Scientist: Our target is the PH domain of PH, RCC1 and FYVE domains-containing protein 1 from Arabidopsis thaliana. The site spans strands, helices and loops, mixing basic residues with hydrophobic patches.

The target is: KKGTQLLKYGRKGKPKFYPFRLSSDEKSLIWISSSGEKRLKLASVSKIVPGQRTAVFQRYLRPEKDYLSFSLLYNGKKKSLDLICKDKVEAEIWIGGLKTLI

The starting antibody Fv is: VH: QVQLVQSGAEVKKPGASVKVSCKASGYTSTDGGVNWVRQAPGQGLEWMGWIHDRQGITDYAQKVQGRVTMTADTSTSTAYMDLRSLRSDDTAVYYCARDEAISVILIMTVWGQGTTVTVSS VL: DIVMTQTPLSLSVTPGQPASISCKSSQSVTDDWGVTFLYWYLQKPGQPPQLLIYEGSERASGVPDRFSGSGSGTDFTLKISRVEAEDVGIYYCMQIIRFPYTFGQGTKVEIK

Predicted complex (target, then binder):
């Protein structure tokens, strides 16, 4: 399936859009960065946190997008994957789907 | 070691203004924001507002909306709370509290020592 | 605004005995995703508040395991299994699910 463009915040640099999709077995979240394909195993995710609550997001807040924003906490809550969806429909699909799978 | 140091005690008359400073030392990060919390004598804690110091984004409690301005100077790692049109019920200890990540989620963790503001006629 | 209501407002406890503090919110502070935005602070005499419990049940660094937090949604409890002299102070629950952040009234814990 095609990737959905989500805005990803990193620990450094400006946020960038990347195509995100689920693996065919729905056990991993996959995105294509400039350095190649990246994966996050959903089993390693301990929590989904709505809004811009993480230190990574706080590097550059976009309050008007808070309702479209979420984080996946993994590696014992030491790391976060911080994402903004393009609209509310997309946010509901992603967050709802990820909550079911995690 | 992260530490917040606030300006000294103030005695003011009703109608005056007060500006409390909160300087961070030992910090290497400017991510997150600064909360201001006050405590009237013998009373509980009252959140007054928050500022994201790098971007200047603020949110104020309704009770002080219109009378408070929170600012920050990132070059000196100092946040300020300016409360105008003081009333006797503004007598309180004013704390600054900085958001820090305990895991990756930010929460008020580091607190200043408090600044006593007394408003009396 | 979300109102946080603590009970009791004052506790007098014999050293070594347990203490329990209730915090109820006027709206859920646990979101639809199961994340709890409920925190407990202790303000010892003459000191600023210090964080004890984050996210409803997680102990902050350096907090003894005699402190435990539980609850979800609108009903939360802080328990001290054996109160010690150093636990004296005022305990506050606080929510950060949305601005304005709000505290409970505080529960003063003192030794008989």
């Amino acid at each position: 399936k095609k990737g959905t463009q989500l805005l990803k915040y990193g620990r450094k640099g400006k946020p960038k859009f990347y195509p995100f999709r689920l693996s065919s077995d729905e056990k991993s979240l996959i995105w294509i960065s400039s350095s190649g394909e990246k994966r996050l195993k959903l089993a390693s995710v301990s929590k989904i946190v709505p809004g811009q609550r993480t230190a990574v997001f706080q590097r550059y807040l976009r309050p008007e997008k808070d309702y479209l924003s979420f984080s996946l906490l993994y590696n014992g809550k030491k790391k976060s994957l911080d994402l903004i969806c393009k609209d509310k429909v997309e946010a509901e699909i992603w967050i709802g789907g990820l909550k079911t799978l995690i | 070691q992260v530490q917040l140091v606030q300006s000294g005690a103030e005695v003011k008359k009703p109608g005056a203004s007060v500006k409390v400073s909160c300087k961070a030392s030992g910090y290497t990060s400017t991510d997150g924001g600064v909360n201001w919390v006050r405590q009237a004598p013998g009373q509980g804690l009252e959140w007054m507002g928050w500022i994201h110091d790098r971007q200047g984004i603020t949110d104020y409690a309704q009770k002080v909306q219109g009378r408070v301005t929170m600012t920050a100077d990132t070059s000196t790692s100092t946040a300020y709370m300016d409360l105008r049109s003081l009333r006797s019920d503004d007598t309180a200890v004013y704390y600054c509290a900085r958001d820090e990540a305990i895991s990756v989620i930010l929460i008020m963790t580091v607190w200043g020592q408090g600044t006593t503001v007394t408003v009396s006629s | 605004d979300i109102v946080m209501t603590q009970t009791p407002l004052s506790l007098s406890v014999t050293p070594g005995q347990p203490a329990s503090i209730s915090c109820k919110s006027s709206q859920s502070v646990t979101d639809d995703w199961g994340v709890t935005f409920l925190y407990w602070y202790l303000q010892k005499p003459g000191q600023p508040p210090q964080l004890l419990i984050y996210e409803g049940s997680e102990r902050a660094s350096g907090v003894p395991d005699r402190f435990s937090g539980s609850g979800s949604g609108t009903d939360f409890t802080l328990k001290i299994s054996r109160v010690e002299a150093e636990d004296v102070g005022i305990y506050y629950c606080m929510q950060i699910i949305r601005f304005p952040y709000t505290f409970g009234q505080g529960t003063k814990v003192e030794i008989k």

Colleague: Every structure and outcome here is computed, and none has been checked by experiment. Numbering runs sequentially along each chain, without an antibody scheme. Binder residues carry VH or VL; the rest are the target's.

Scientist: The first round is VH V104A + I105W, in CDR-H3. The valine touches T54, L73 and K78 to S80, with a backbone hydrogen bond to A55; the isoleucine meets V49 and L73. What happens?

Colleague: The modelled interaction gets much weaker, with no reliable pose. Alanine may leave a gap, or tryptophan may crowd the patch.

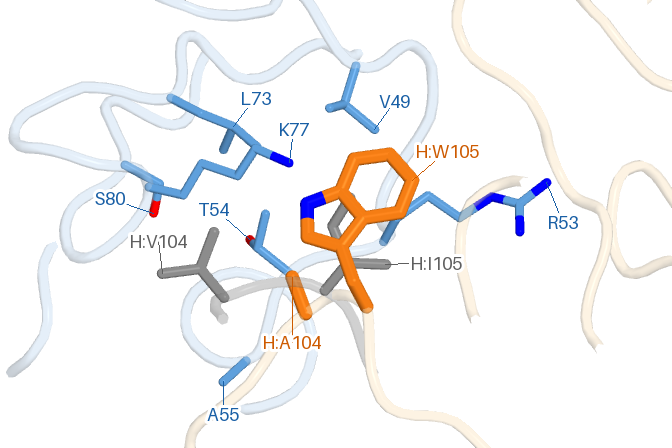
VH V104A + I105W laid onto the earlier pose near V49, A55 and L73, with old side chains gray, new ones orange and target residues blue. Throughout, dashed lines are the polar contacts of just the one model drawn; some don't hold up in repeat predictions, and the text doesn't count them.

Scientist: In CDR-H2, VH Q55 touches Y60 and L61 and hydrogen-bonds to the L61 backbone, while VH I57 rests on P63. What about VH Q55W + I57Y?

Colleague: That is predicted to bind far more weakly. The placement is uncertain, but two aromatic rings may be too bulky here.

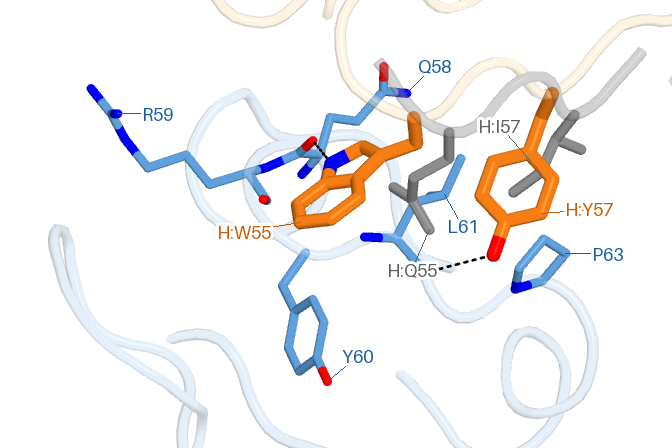
VH Q55W + I57Y beside Y60, L61 and P63.

Scientist: Next is VH S103E + V104D + L106W + VL R98W. Flanking the valine, VH S103 touches K77, and VH L106 meets T54, A55 and Q58, bonding backbone to backbone with R53. VL R98 grazes R53.

Colleague: Together they are predicted to destabilize the complex greatly. With four edits and no dependable structure, none can be singled out.

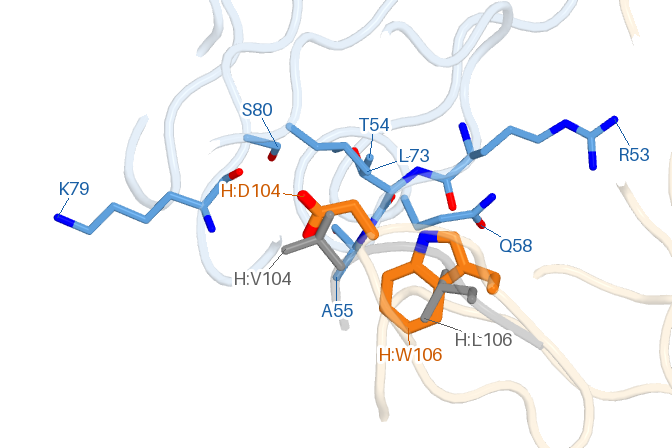
VH V104D + L106W laid onto the earlier pose near R53, A55 and L73.

Scientist: And VH L106Y alone, replacing the leucine against T54, A55 and Q58?

Colleague: Predicted binding is weaker, and the pose is unresolved. A rigid ring probably fits this spot less well than leucine.

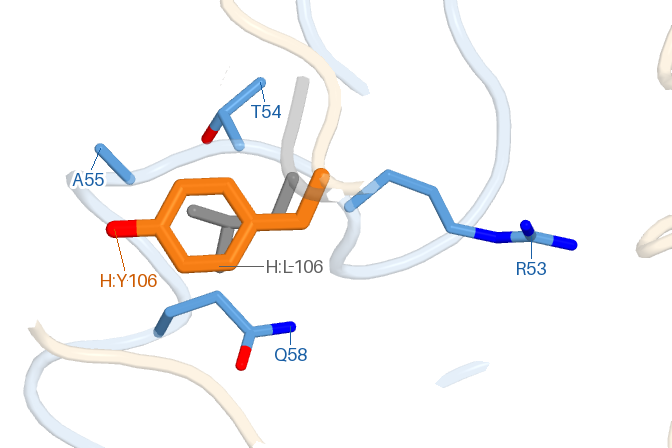
VH L106Y with R53, T54, A55 and Q58.

Scientist: What about VH V104E, where valine lies against L73, K78 and K79?

Colleague: It is predicted to bind much more weakly, without a trustworthy pose. Despite the nearby lysines, partly burying a charge may cost too much.

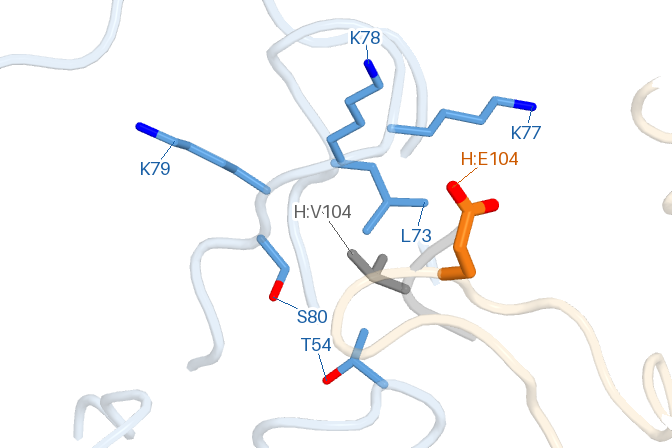
VH V104E near L73, K78 and K79.

Scientist: VH R54, in CDR-H2, only brushes R59. How does VH R54K fare?

Colleague: The modelled interaction is essentially unchanged, so the start remains our reference, the best design so far. Lysine finds no lasting contact, but there was probably little to lose.

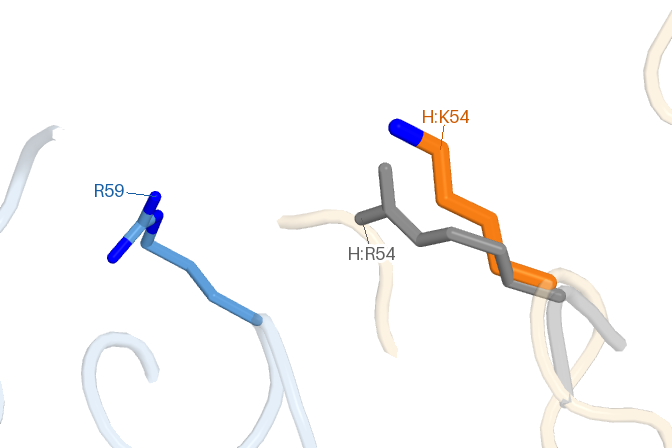
VH R54K with R59.

Scientist: Now VH V104T + VL I96E. The valine sits on L73, and VL I96, in CDR-L3, hydrogen-bonds to R53 through its backbone.

Colleague: The modelled interaction weakens sharply, and no clear pose emerges. Threonine's hydroxyl may be poorly accommodated, though either edit could be responsible.

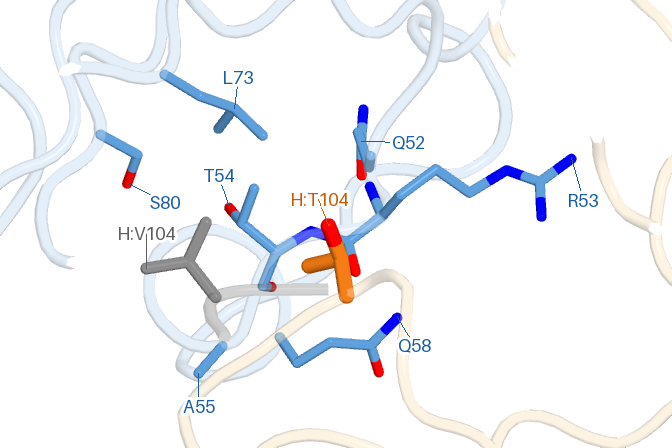
VH V104T laid onto the earlier pose near T54, A55 and L73.

Scientist: What does VL I96D do at that same backbone contact with R53?

Colleague: It is predicted to bind more tightly and becomes the reference. Aspartate keeps the hydrogen bond and adds a salt bridge to R53, the likely source of the gain. VH S103 also picks up a bond to the K77 backbone.

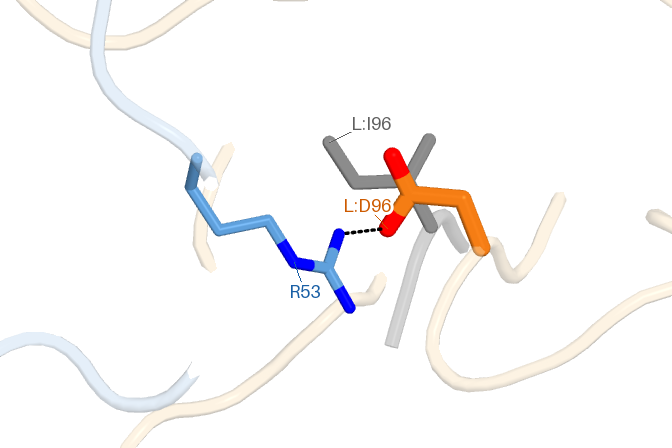
VL I96D with R53.

Scientist: Then comes VH D53P + S103D + V104Q + VL D96I. VH D53 has no stable contact, VH S103 bonds to K77, VH V104 touches L73, K78 and K79, and VL D96 pairs with R53.

Colleague: The set is predicted to stabilize the complex and is carried forward. The R53 salt bridge goes, but VH D103 forms one with K77. VH Q104 keeps the packing and the A55 bond, adding hydrogen bonds to the K77 and K78 backbones. Unlike glutamate, its neutral amide can donate to carbonyls, which may help, although no edit is isolated.

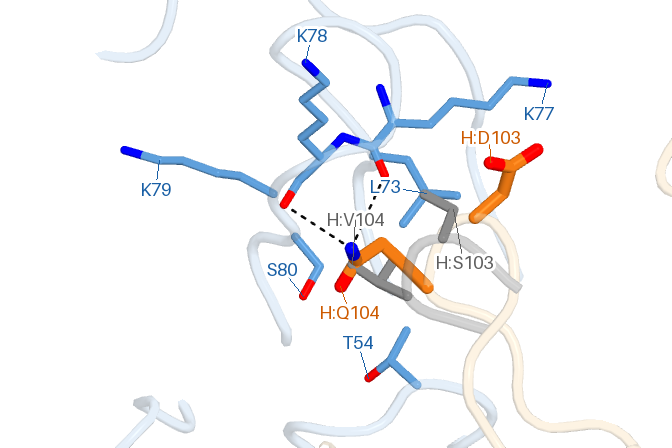
VH S103D + V104Q near L73, K77 and K78.

Scientist: With that aspartate paired to K77, what follows from VH D103R?

Colleague: The modelled interaction gets weaker. Arginine still touches K77 and bonds to the G76 backbone, but the salt bridge disappears, as do the VH Q104 contacts with L73 and K77. A positive charge probably sits poorly among these lysines.

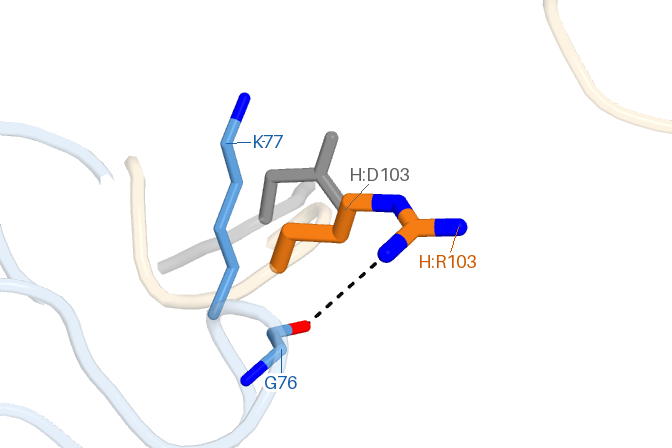
VH D103R with G76 and K77.

Scientist: How about VH G32Y + VL W33F? The CDR-H1 glycine hardly reaches Q58, while the CDR-L1 tryptophan covers I48, P50, I95 and K99.

Colleague: Much weaker binding is predicted, with no settled pose. Phenylalanine may cover too little surface, or tyrosine may not fit where glycine did.

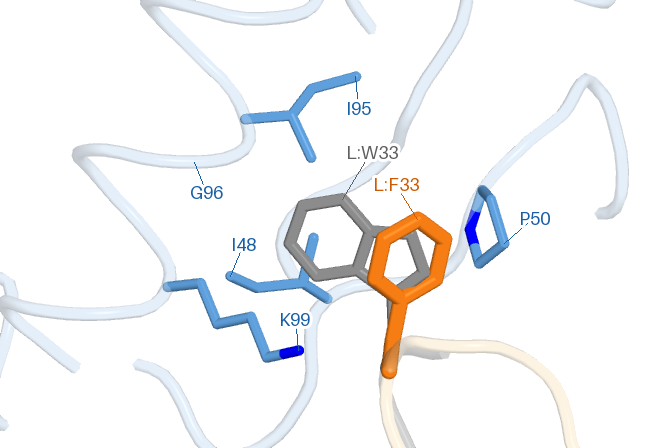
VL W33F laid onto the earlier pose near P50, I95 and K99.

Scientist: Next door, the VL D32 backbone hydrogen-bonds to K99. And VL D32K?

Colleague: The modelled interaction gets stronger, giving a new reference. Lysine forms a salt bridge with E92, and VL W33 takes over the backbone bond to K99. Reversing the charge appears to suit this acidic spot on the helix.

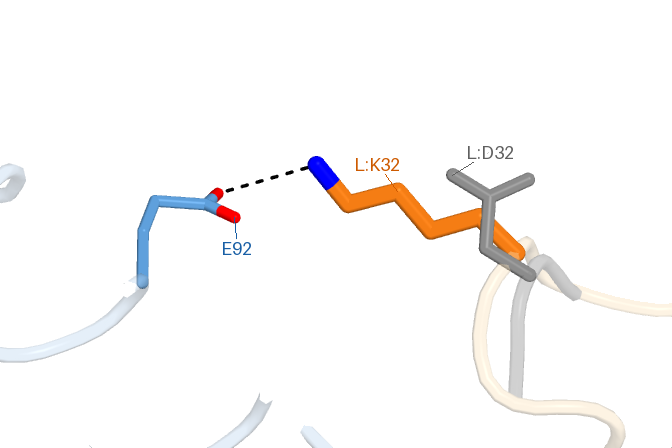
VL D32K with E92.

Scientist: Consider VH I57V + VL F37D. The isoleucine touches P63, and the CDR-L1 phenylalanine lies against R53.

Colleague: The pair is predicted to destabilize the complex severely. Valine still meets P63 and aspartate makes a salt bridge with R53, but the pose shifts, costing contacts with P50, L73 and K77. The ring may provide support that a charge cannot, though the valine could contribute too.

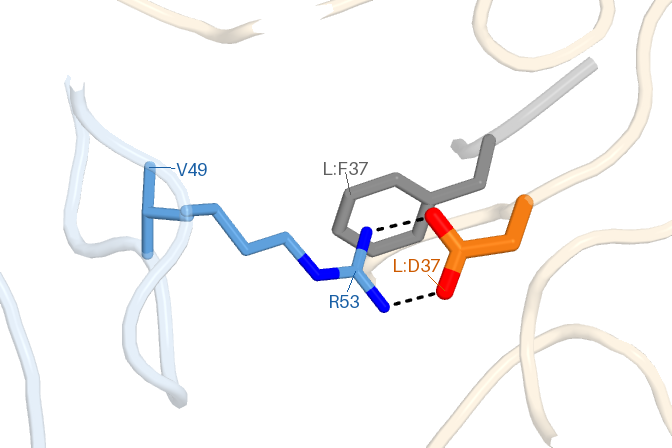
VL F37D with V49 and R53.

Scientist: What of VL D31E + I96A, where aspartate touches P50 and the isoleucine backbone bonds to R53?

Colleague: Predicted binding stays about level, and the reference stands. Both contacts survive, plausibly because glutamate resembles aspartate and the backbone bond needs no large side chain.

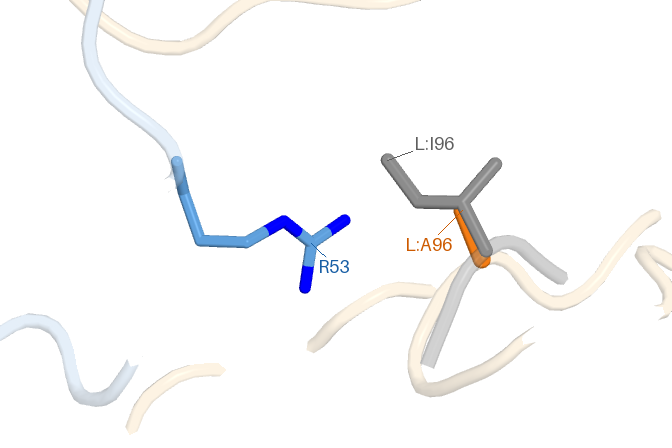
VL I96A with R53.

Scientist: This round is VH L106E, at the leucine that holds the R53 backbone and touches T54, A55 and Q58.

Colleague: The modelled interaction becomes far weaker. Glutamate keeps no steady contact, and VL V35 loses K47 and V49. Together with the tyrosine result, that suggests a need for leucine's shape and nonpolar character.

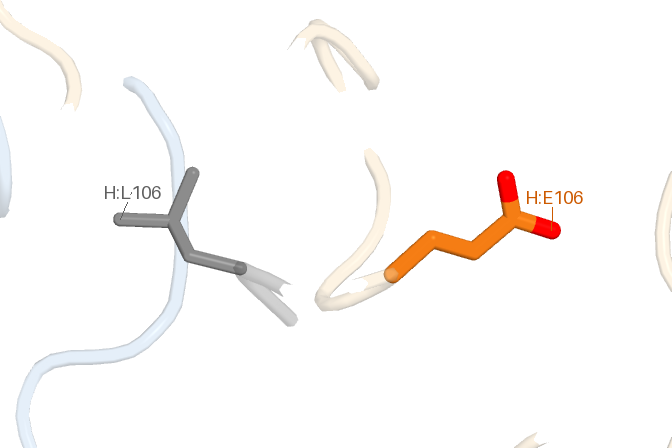
VH L106E, with the old binder laid onto the new pose.

Scientist: And VL V35Y + I96Y? The CDR-L1 valine touches K47 and V49; the isoleucine has its backbone bond to R53.

Colleague: This variant is predicted to bind more tightly and takes over as the reference. VL Y35 spans K47, V49 and P50, while VL Y96 keeps the backbone bond. Neighbours adjust: VL F37 gains P50, VL W33 trades P50 for E92, and VH Q104 gains S80 but loses L73 and its K77 bond. Broader coverage of the strand may explain the gain.

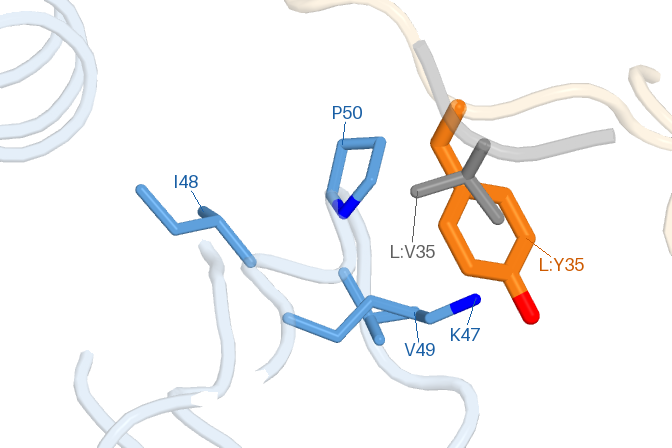
VL V35Y with K47, V49 and P50.

Scientist: What if VL Y35V alone replaces that ring over K47, V49 and P50?

Colleague: It is predicted to bind more weakly. Valine retains only P50, and VL F37 loses its own P50 contact. This isolates VL Y35 as a contributor, probably through its greater reach.

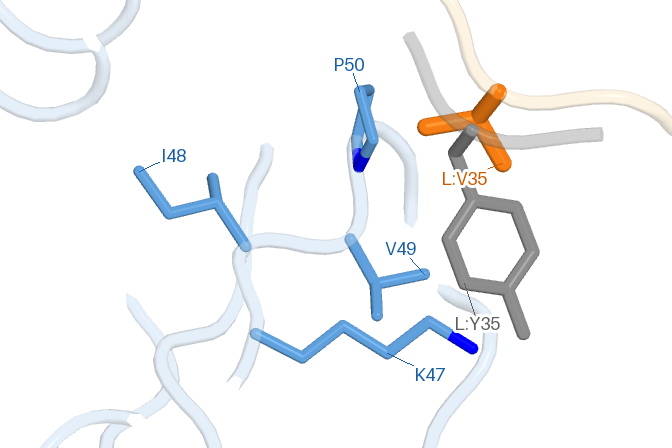
VL Y35V with K47, V49 and P50.

Scientist: How does VH R54Q + VL Y35I compare? In the reference, the arginine touches R59 and bonds to its backbone, and the tyrosine covers the same strand.

Colleague: The modelled interaction gets weaker. Glutamine makes no persistent contact, and isoleucine only skims K47, I48 and P50. Either loss could matter.

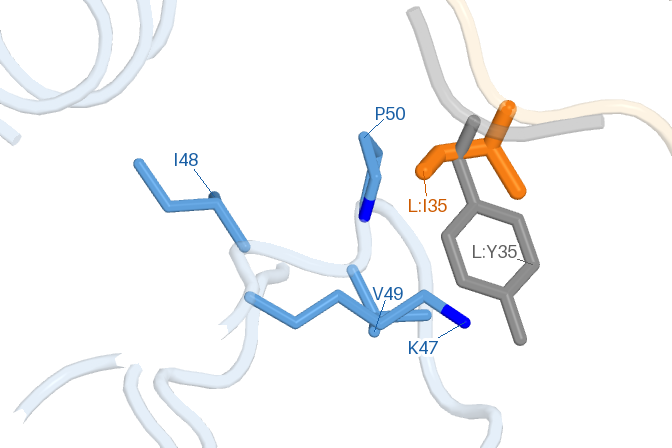
VL Y35I with K47, I48 and P50.

Scientist: Which design comes out best overall?

Colleague: The one carrying VH D53P + S103D + V104Q and VL D32K + V35Y + I96Y. It has a confidently modelled interface and is predicted to bind far more tightly than the start.

Its sequence is: VH: QVQLVQSGAEVKKPGASVKVSCKASGYTSTDGGVNWVRQAPGQGLEWMGWIHPRQGITDYAQKVQGRVTMTADTSTSTAYMDLRSLRSDDTAVYYCARDEAIDQILIMTVWGQGTTVTVSS VL: DIVMTQTPLSLSVTPGQPASISCKSSQSVTDKWGYTFLYWYLQKPGQPPQLLIYEGSERASGVPDRFSGSGSGTDFTLKISRVEAEDVGIYYCMQYIRFPYTFGQGTKVEIK

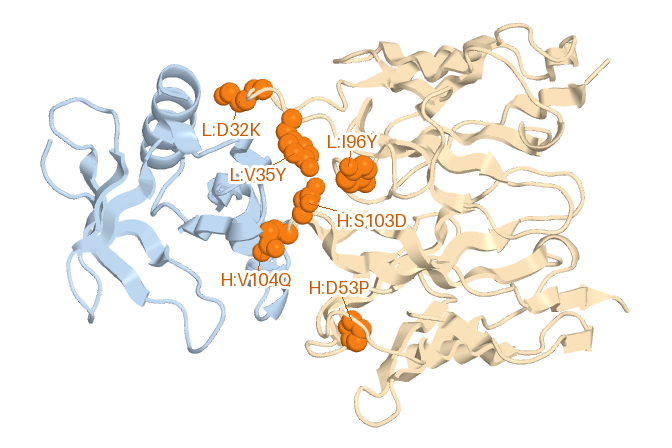
The whole final complex, with the target pale blue, the binder pale orange and side chains that differ from the start as orange spheres.

Scientist: So what does this target want from a binder?

Colleague: The predictions favor a CDR-H3 held by backbone bonds to R53 and A55, with aliphatic VH I105 and VH L106, neutral VH Q104 and an acid at VH 103 beside K77, although that salt bridge is absent from the final model. In CDR-L1, they favor VL K32 facing E92, with aromatics at VL 33, 35 and 37 covering I95, the strand around V49, and R53. CDR-H2 supports these along Q58 to P63, while VL 96 accepts varied side chains.

They disfavor an acid at VH 104 or 106, a ring at VH 106, arginine at VH 103, paired bulky residues at VH 55 and 57, and smaller side chains at VL 35. Even on this basic surface, charge appears useful mainly where it reaches a partner without sacrificing close packing.